# Substitutions in a minibinder against a Chloroflexota exonuclease

The target is an exonuclease from a Chloroflexota bacterium, possibly a single domain of it: MGNLTFNAIDVETANADPSSICQIGIVRIRDGEIKEQLSVLVNPEQSFNAANVRLHGIDEAKVSASETLLQAAAKLRSLLEGTVLVSHTPFDQAALDGAMRRYRLAPILATWLDSALIARRAWPERYQRRRASLAIVAGDLGITFRHHDAAEDARAAAEIVLRACLHTGLGVDDWLHTTVLGDDAFPPL

The starting design is a 66-residue minibinder: QEEIDEAIPEILSKMEKNFDEQFDEFEKAGKTEEAEEAYDEYQEYALIAYYFVLWVRRIMAERRKQ

Here is the predicted structure of the unmutated complex.
């Protein structure tokens, strides 16, 4: 079994702008074991869309005293810079990069992996013509979690990757060319 | 330039309104899976719009160097 050391991240957003992060969940995996789960509320300094609030339960009142992303940036960089970082779909990378850019901060440089793509590669007969949403894949693997809680979503994404690695005999380094969005879908920034 | 910059916020607002309407309809009908699917689509479109904006801005910045 190859390298099983990585982080997983999930975010919740206040509105349609990916930069409107209002919660960040981070799960740290070392040698195939969960070592830490973090959940932090973030003040996005943006309006909250009612349907988003109904979905994840986080409103302006809940984050009014929370740190902004600017205030949390050094800690996030310390945790994530230079790591292998998993999210389920490319959305979370766009959200984190967008939030950092909004405060004129350099992006956090990590090696991003997409657990949805990893699931499709590990179980191609199951997901070739099906959706590989977090809920669908986690459900198929018997992973229970409270969906739309950032730390729980991040844990589910991490467990999907661990199950894919177990199923295939691969480590996370073997998935490095299954990056989020094809490089040619949009040119790098 | 200004048309592209103004069009992206309008696209995001339209996606948000569409999501709100679909989500509300599915919740009232007790269609939890359809409501979740609507949210997934909303995030996918927001992501596409976001990267499209960044790509356009990169092209415009390169034009200014010429």
């Amino acid at each position: 079994m190859g390298n099983l050391t990585f982080n997983a991240i999930d975010v919740e957003t206040a509105n349609a702008d990916p930069s409107s992060i209002c919660q960040i969940g981070i799960v740290r995996i070392r040698d195939g074991e969960i070592k830490e789960q973090l959940s932090v509320l973030v003040n996005p300094e943006q309006s909250f869309n009612a349907a988003n609030v109904r979905l994840h339960g986080i409103d302006e009142a809940k984050v009014s005293a929370s740190e902004t992303l600017l205030q949390a940036a050094a800690k996030l960089r310390s945790l994530l810079e230079g790591t292998v970082l998993v999210s389920h779909t490319p959305f979370d990378q766009a959200a984190l990069d967008g939030a950092m850019r909004r405060y004129r901060l350099a992006p956090i440089l990590a090696t991003w992996l997409d657990s949805a793509l990893i699931a499709r590669r590990a179980w191609p007969e199951r997901y070739q013509r099906r959706r590989a949403s977090l809920a669908i894949v986690a459900g198929d693997l018997g992973i229970t979690f409270r969906h739309h809680d950032a730390a729980e979503d991040a844990r589910a994404a991490a467990e999907i990757v661990l199950r894919a690695c177990l199923h295939t005999g691969l480590g996370v380094d073997d998935w490095l060319h299954t990056t989020v969005l094809g490089d040619d879908a949009f040119p790098p920034l | 330039q200004e048309e592209i910059d103004e069009a992206i916020p309008e696209i995001l607002s339209k996606m948000e309104k569409n999501f709100d309407e679909q989500f509300d309809e599915f919740e009232k009908a007790g269609k939890t899976e359809e409501a979740e699917e609507a949210y997934d689509e909303y995030q996918e479109y927001a992501l596409i719009a976001y990267y499209f904006v960044l790509w356009v801005r990169r092209i415009m910045a390169e034009r200014r160097k010429q």

Two binder helices cover the site. Helix 1 meets the target's A16 loop and the stretch from N49 to L55. Helix 2 shares some of that surface and extends to target H148, R131, P90 to R101, and the tail around F186.

All structures and binding effects here come from computation, and none has been tested experimentally. Each candidate carries one binder substitution and is compared with the reference, the best design so far.

## E44D

The E44D variant's engagement with the target likely remains steady. On helix 2, glutamate only grazes target R131, and the shorter aspartate does the same, so there is little interaction to lose.

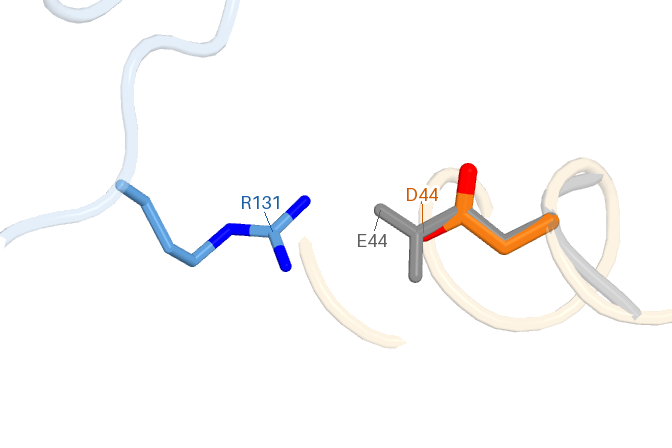
E44D near target R131, with the old side chain gray, the new one orange and target residues blue. These views use one predicted model apiece and draw its polar contacts as dashes; the text goes by what most predictions agree on, which may be fewer bonds.

## R58K

The binder bearing R58K is predicted to perform like the reference. This helix 2 arginine lies against target P188 and L189 and hydrogen-bonds to the P188 backbone. Lysine keeps only the L189 contact, suggesting that the hydrogen bond contributes little.

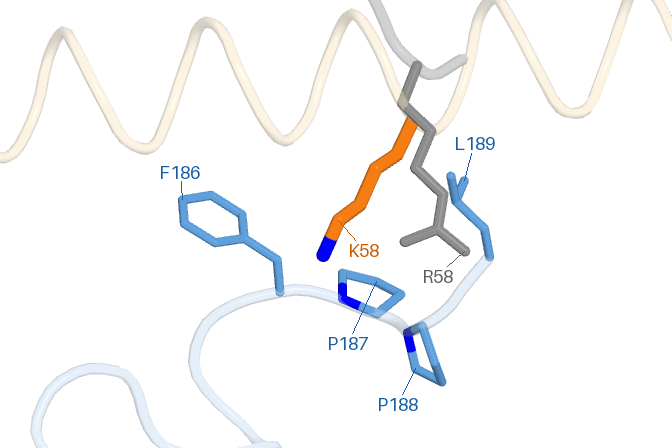
R58K beside target F186, P187, P188 and L189.

## F19M

Carrying F19M, the binder is expected to attach less firmly. Both side chains reach target A51 from helix 1. Elsewhere, binder D20 and Y39 gain hydrogen bonds while E37 leaves target R131. These contacts do not readily explain the decline, though a rigid ring may fill the space better than flexible methionine.

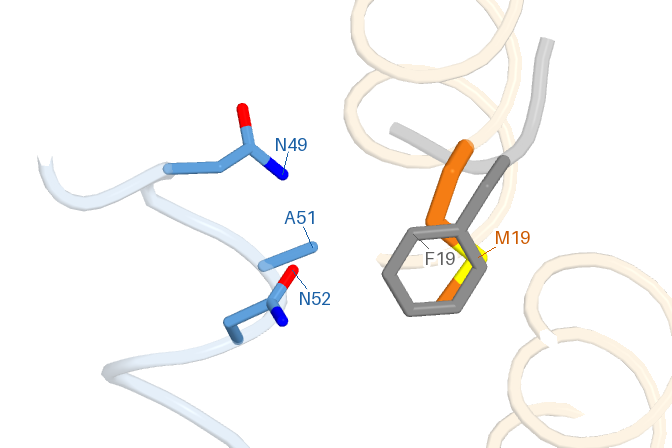
F19M with target N49, A51 and N52.

## L12M

Set against the reference, L12M is computed to be equivalent. Leucine on helix 1 rests against target A16, whereas methionine merely brushes it. Exchanging these similarly sized nonpolar residues brings no new partner at this position.

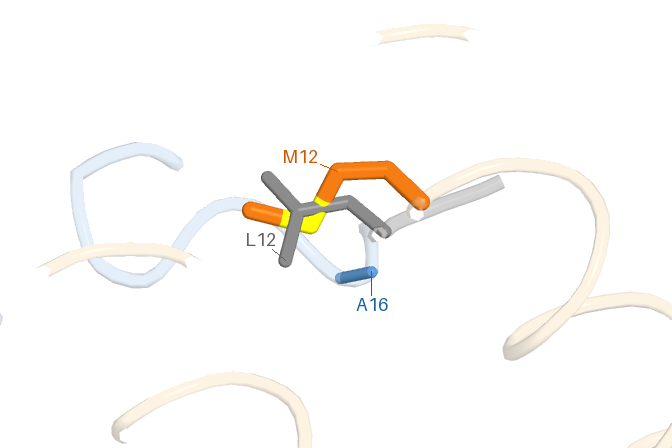
L12M next to target A16.

## L12Y

The L12Y variant's engagement with the target likely intensifies. Where leucine meets only target A16, tyrosine spans A16, D17 and P18, and binder Y42 also settles against target N52. Aromatic rings often pair well with proline, and broader coverage of this loop plausibly accounts for the gain. L12Y is carried forward as the reference.

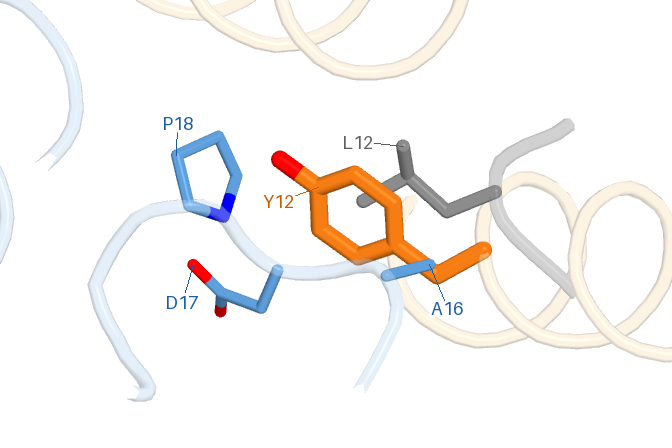
L12Y along target A16, D17 and P18.

## R58M

The binder bearing R58M is predicted to match the new reference. Arginine now lies against target P187, while methionine finds no lasting partner. Meanwhile, the salt bridge to target R131 passes from binder E37 to E44. The positive charge at position 58 appears dispensable.

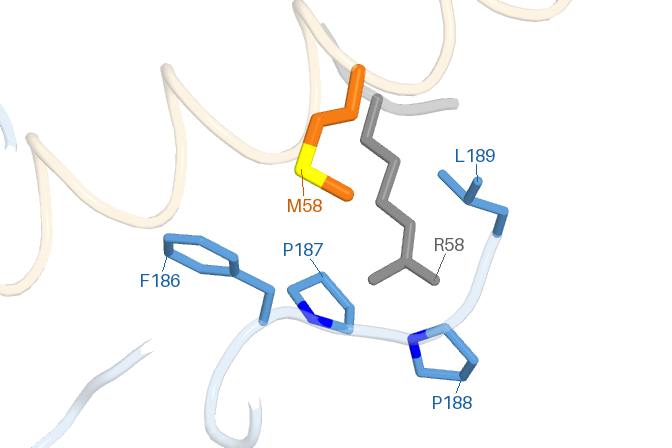
R58M near target F186 through L189.

## F23Y

With F23Y, the binder should attach about as firmly, according to the prediction. Either ring sits on helix 1 against target A51, R54 and L55. Tyrosine preserves that largely nonpolar fit, and its hydroxyl adds no hydrogen bond to the target.

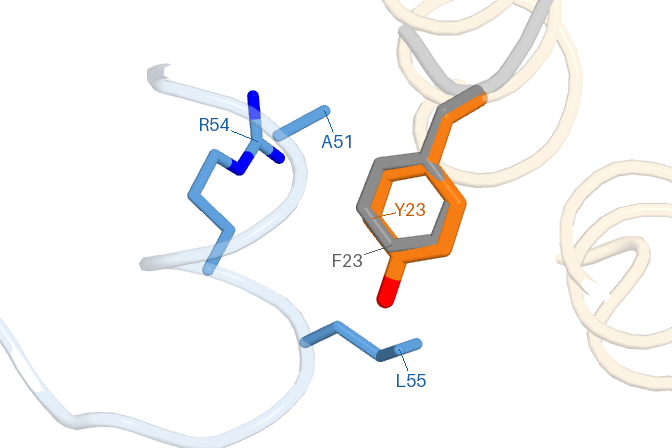
F23Y against target A51, R54 and L55.

## E37F

The computed comparison puts E37F level with the reference. On helix 2, glutamate touches target R131 and forms a salt bridge with it, while phenylalanine keeps the contact without the charge. Either the bridge is worth little or the ring compensates, as aromatics can beside arginine.

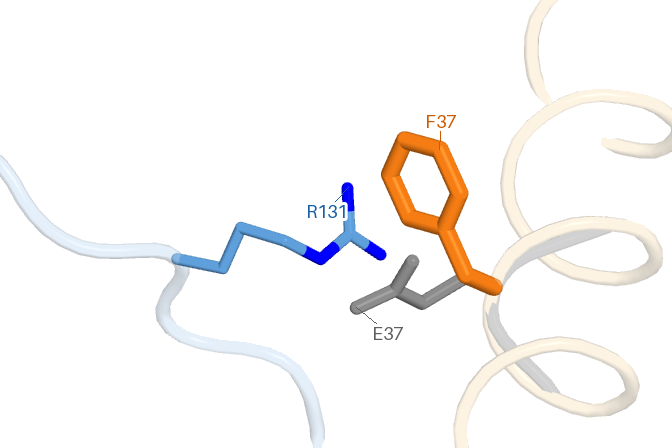
E37F beside target R131.

## E27W

The E27W variant's engagement with the target likely fades. Glutamate, late in helix 1, forms a salt bridge with target R54. Tryptophan loses it and makes no stable contact in exchange, which suggests that charge matters more than bulk here.

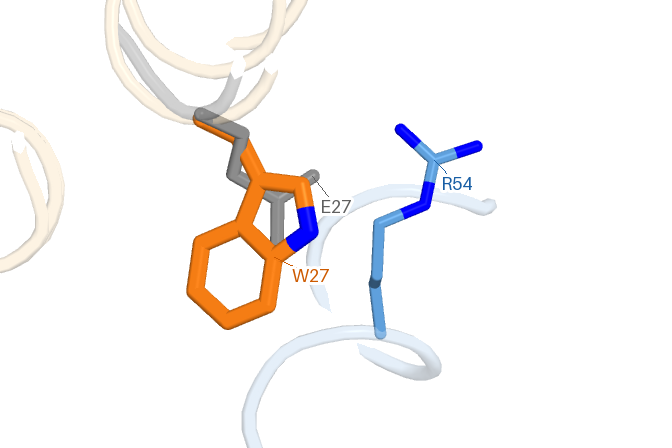
E27W near target R54.

## E27P

The binder bearing E27P is predicted to fall far short of the reference. Proline likewise gives up the salt bridge to target R54 and gains nothing. It also lacks the backbone NH used in helical hydrogen bonding, so a disturbed helix may explain the larger penalty.

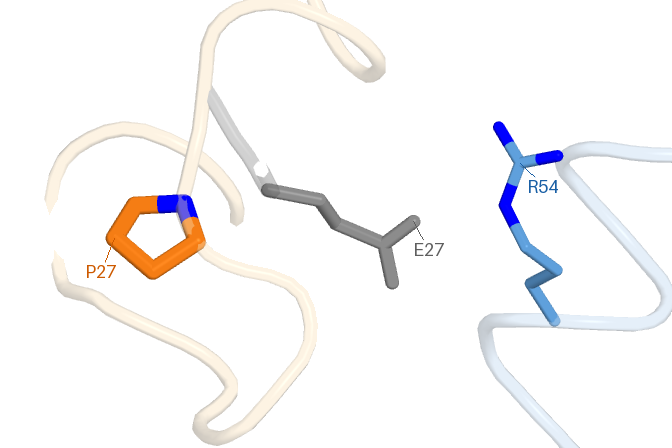
E27P near target R54.

## E16D

Carrying E16D, the binder is expected to attach more firmly. Aspartate on helix 1 keeps glutamate's contacts with target A16 and N49, including the hydrogen bond to the A16 backbone, and adds target N15.

Elsewhere, binder M15 meets target A16, binder D20 hydrogen-bonds to the target A51 backbone, and binder Y50 to target D97, although binder Y51 leaves target A94 and F186. The shorter side chain may let the helix seat more snugly. The reference now carries L12Y and E16D.

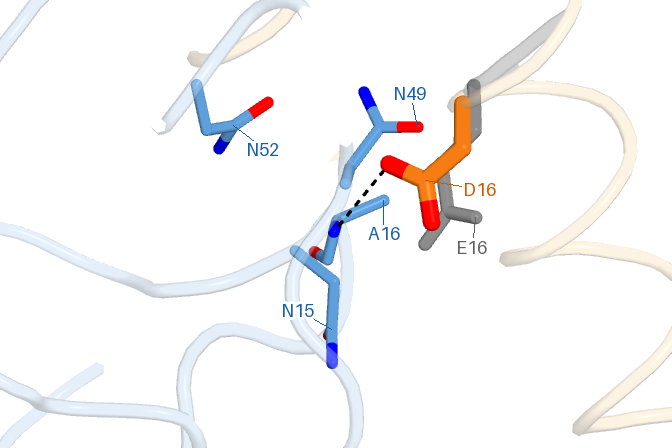
E16D among target N15, A16, N49 and N52.

## D20N

Relative to this reference, D20N is computed to be equivalent. On helix 1, aspartate and asparagine both hydrogen-bond to target N49 and the A51 backbone. These partners are neutral, so a similarly shaped amide can apparently replace the acid.

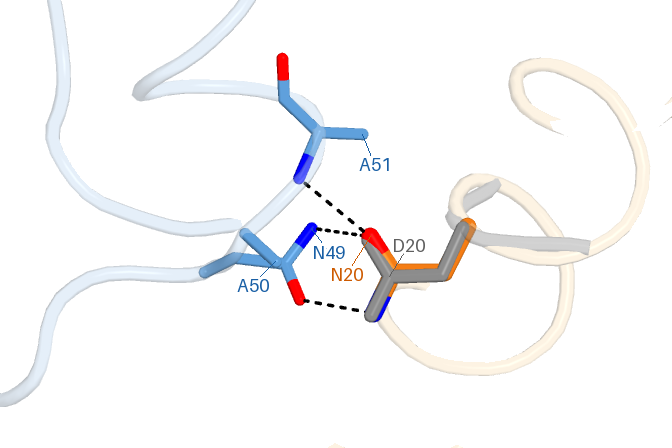
D20N with target N49, A50 and A51.

## R58A

The R58A variant's engagement with the target likely holds steady. Alanine touches target P187, as arginine does. Together with lysine and methionine, it suggests that this position needs neither length nor charge.

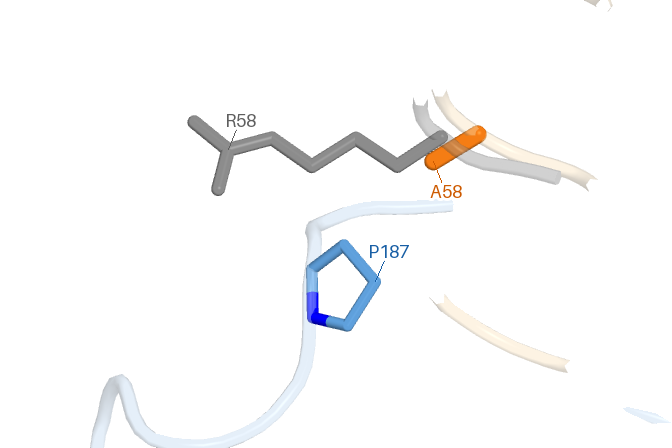
R58A next to target P187.

## Y51V

The binder bearing Y51V is predicted to perform on a par with the reference. Tyrosine on helix 2 only skims target A185, whereas valine contacts target F186. Binder Y50 also gains a hydrogen bond to target R101. Additional contacts evidently need not mean a net improvement.

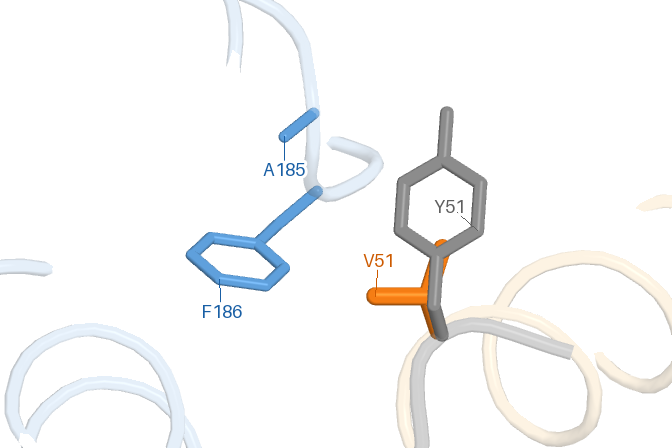
Y51V near target A185 and F186.

## E44L

With E44L, the binder is expected to hold on with equal firmness. Leucine loses glutamate's faint contact with target R131 and finds no other, while binder L47 picks up target F91. Position 44 again seems peripheral.

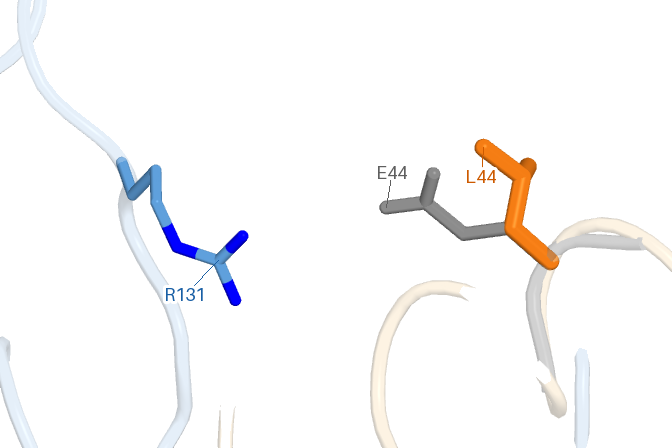
E44L near target R131.

## W55M

The modelled comparison finds W55M equivalent to the reference. By now this helix 2 tryptophan only grazes target D184 and A185, and methionine makes no persistent contact. Nearby, binder Y51 gains target L181 and F186 as binder L54 loses target P187. The large ring seems to offer little.

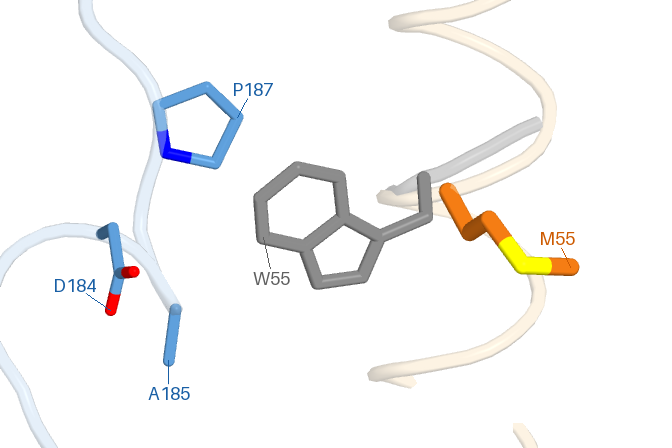
W55M near target D184, A185 and P187.

## Y12R

The Y12R variant's engagement with the target likely stays unchanged. Arginine keeps target A16 and D17, loses P18, and forms a salt bridge with D17. Binder Y50 and L54 also lose contacts with the target's tail. Charge pairing may offset the missing ring, and the reference keeps tyrosine.

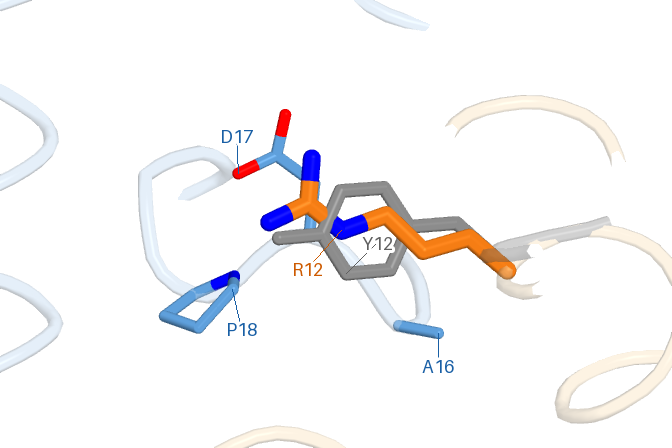
Y12R along target A16, D17 and P18.

## The resulting design

The best design combines L12Y and E16D: QEEIDEAIPEIYSKMDKNFDEQFDEFEKAGKTEEAEEAYDEYQEYALIAYYFVLWVRRIMAERRKQ

It is predicted to bind far better than the starting design, and its interface is modelled with confidence.

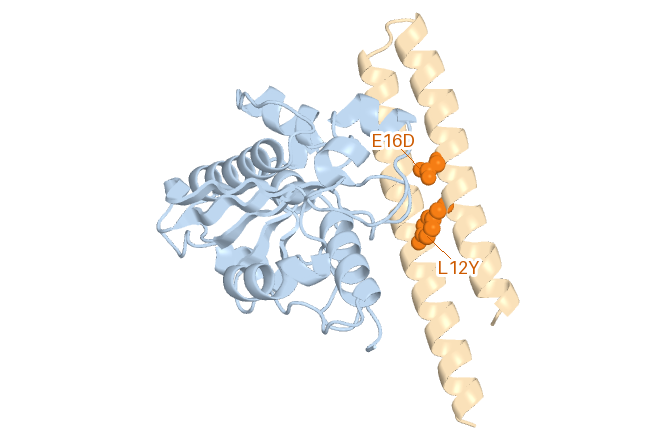
The final complex, with the target pale blue, the binder pale orange and the substituted side chains as orange spheres.

## What the predictions favor against this target

The clearest preferences fall on helix 1. At the target's N15 to P18 loop, the predictions favor aspartate over glutamate at binder position 16, and a side chain at 12 that reaches target D17, either tyrosine or arginine. Against target A51, R54 and L55, they favor phenylalanine at 19 and glutamate at 27, and accept aspartate or asparagine at 20 and either phenylalanine or tyrosine at 23.

Binder D24 also pairs with target R54. On helix 2, binder E36 and Y39 meet target H148, binder Y42 hydrogen-bonds to target A16 and N52, and binder Q43, L47, Y50 and L54 cover the surface from target P90 to R101 and the tail. These positions are never varied, so their preferences remain open.

Binder positions 37, 44, 51, 55 and 58 tolerate every substitution tried, without predicted gain. The changes to avoid are methionine at 19 and the loss of the acid at 27 to tryptophan or, above all, proline.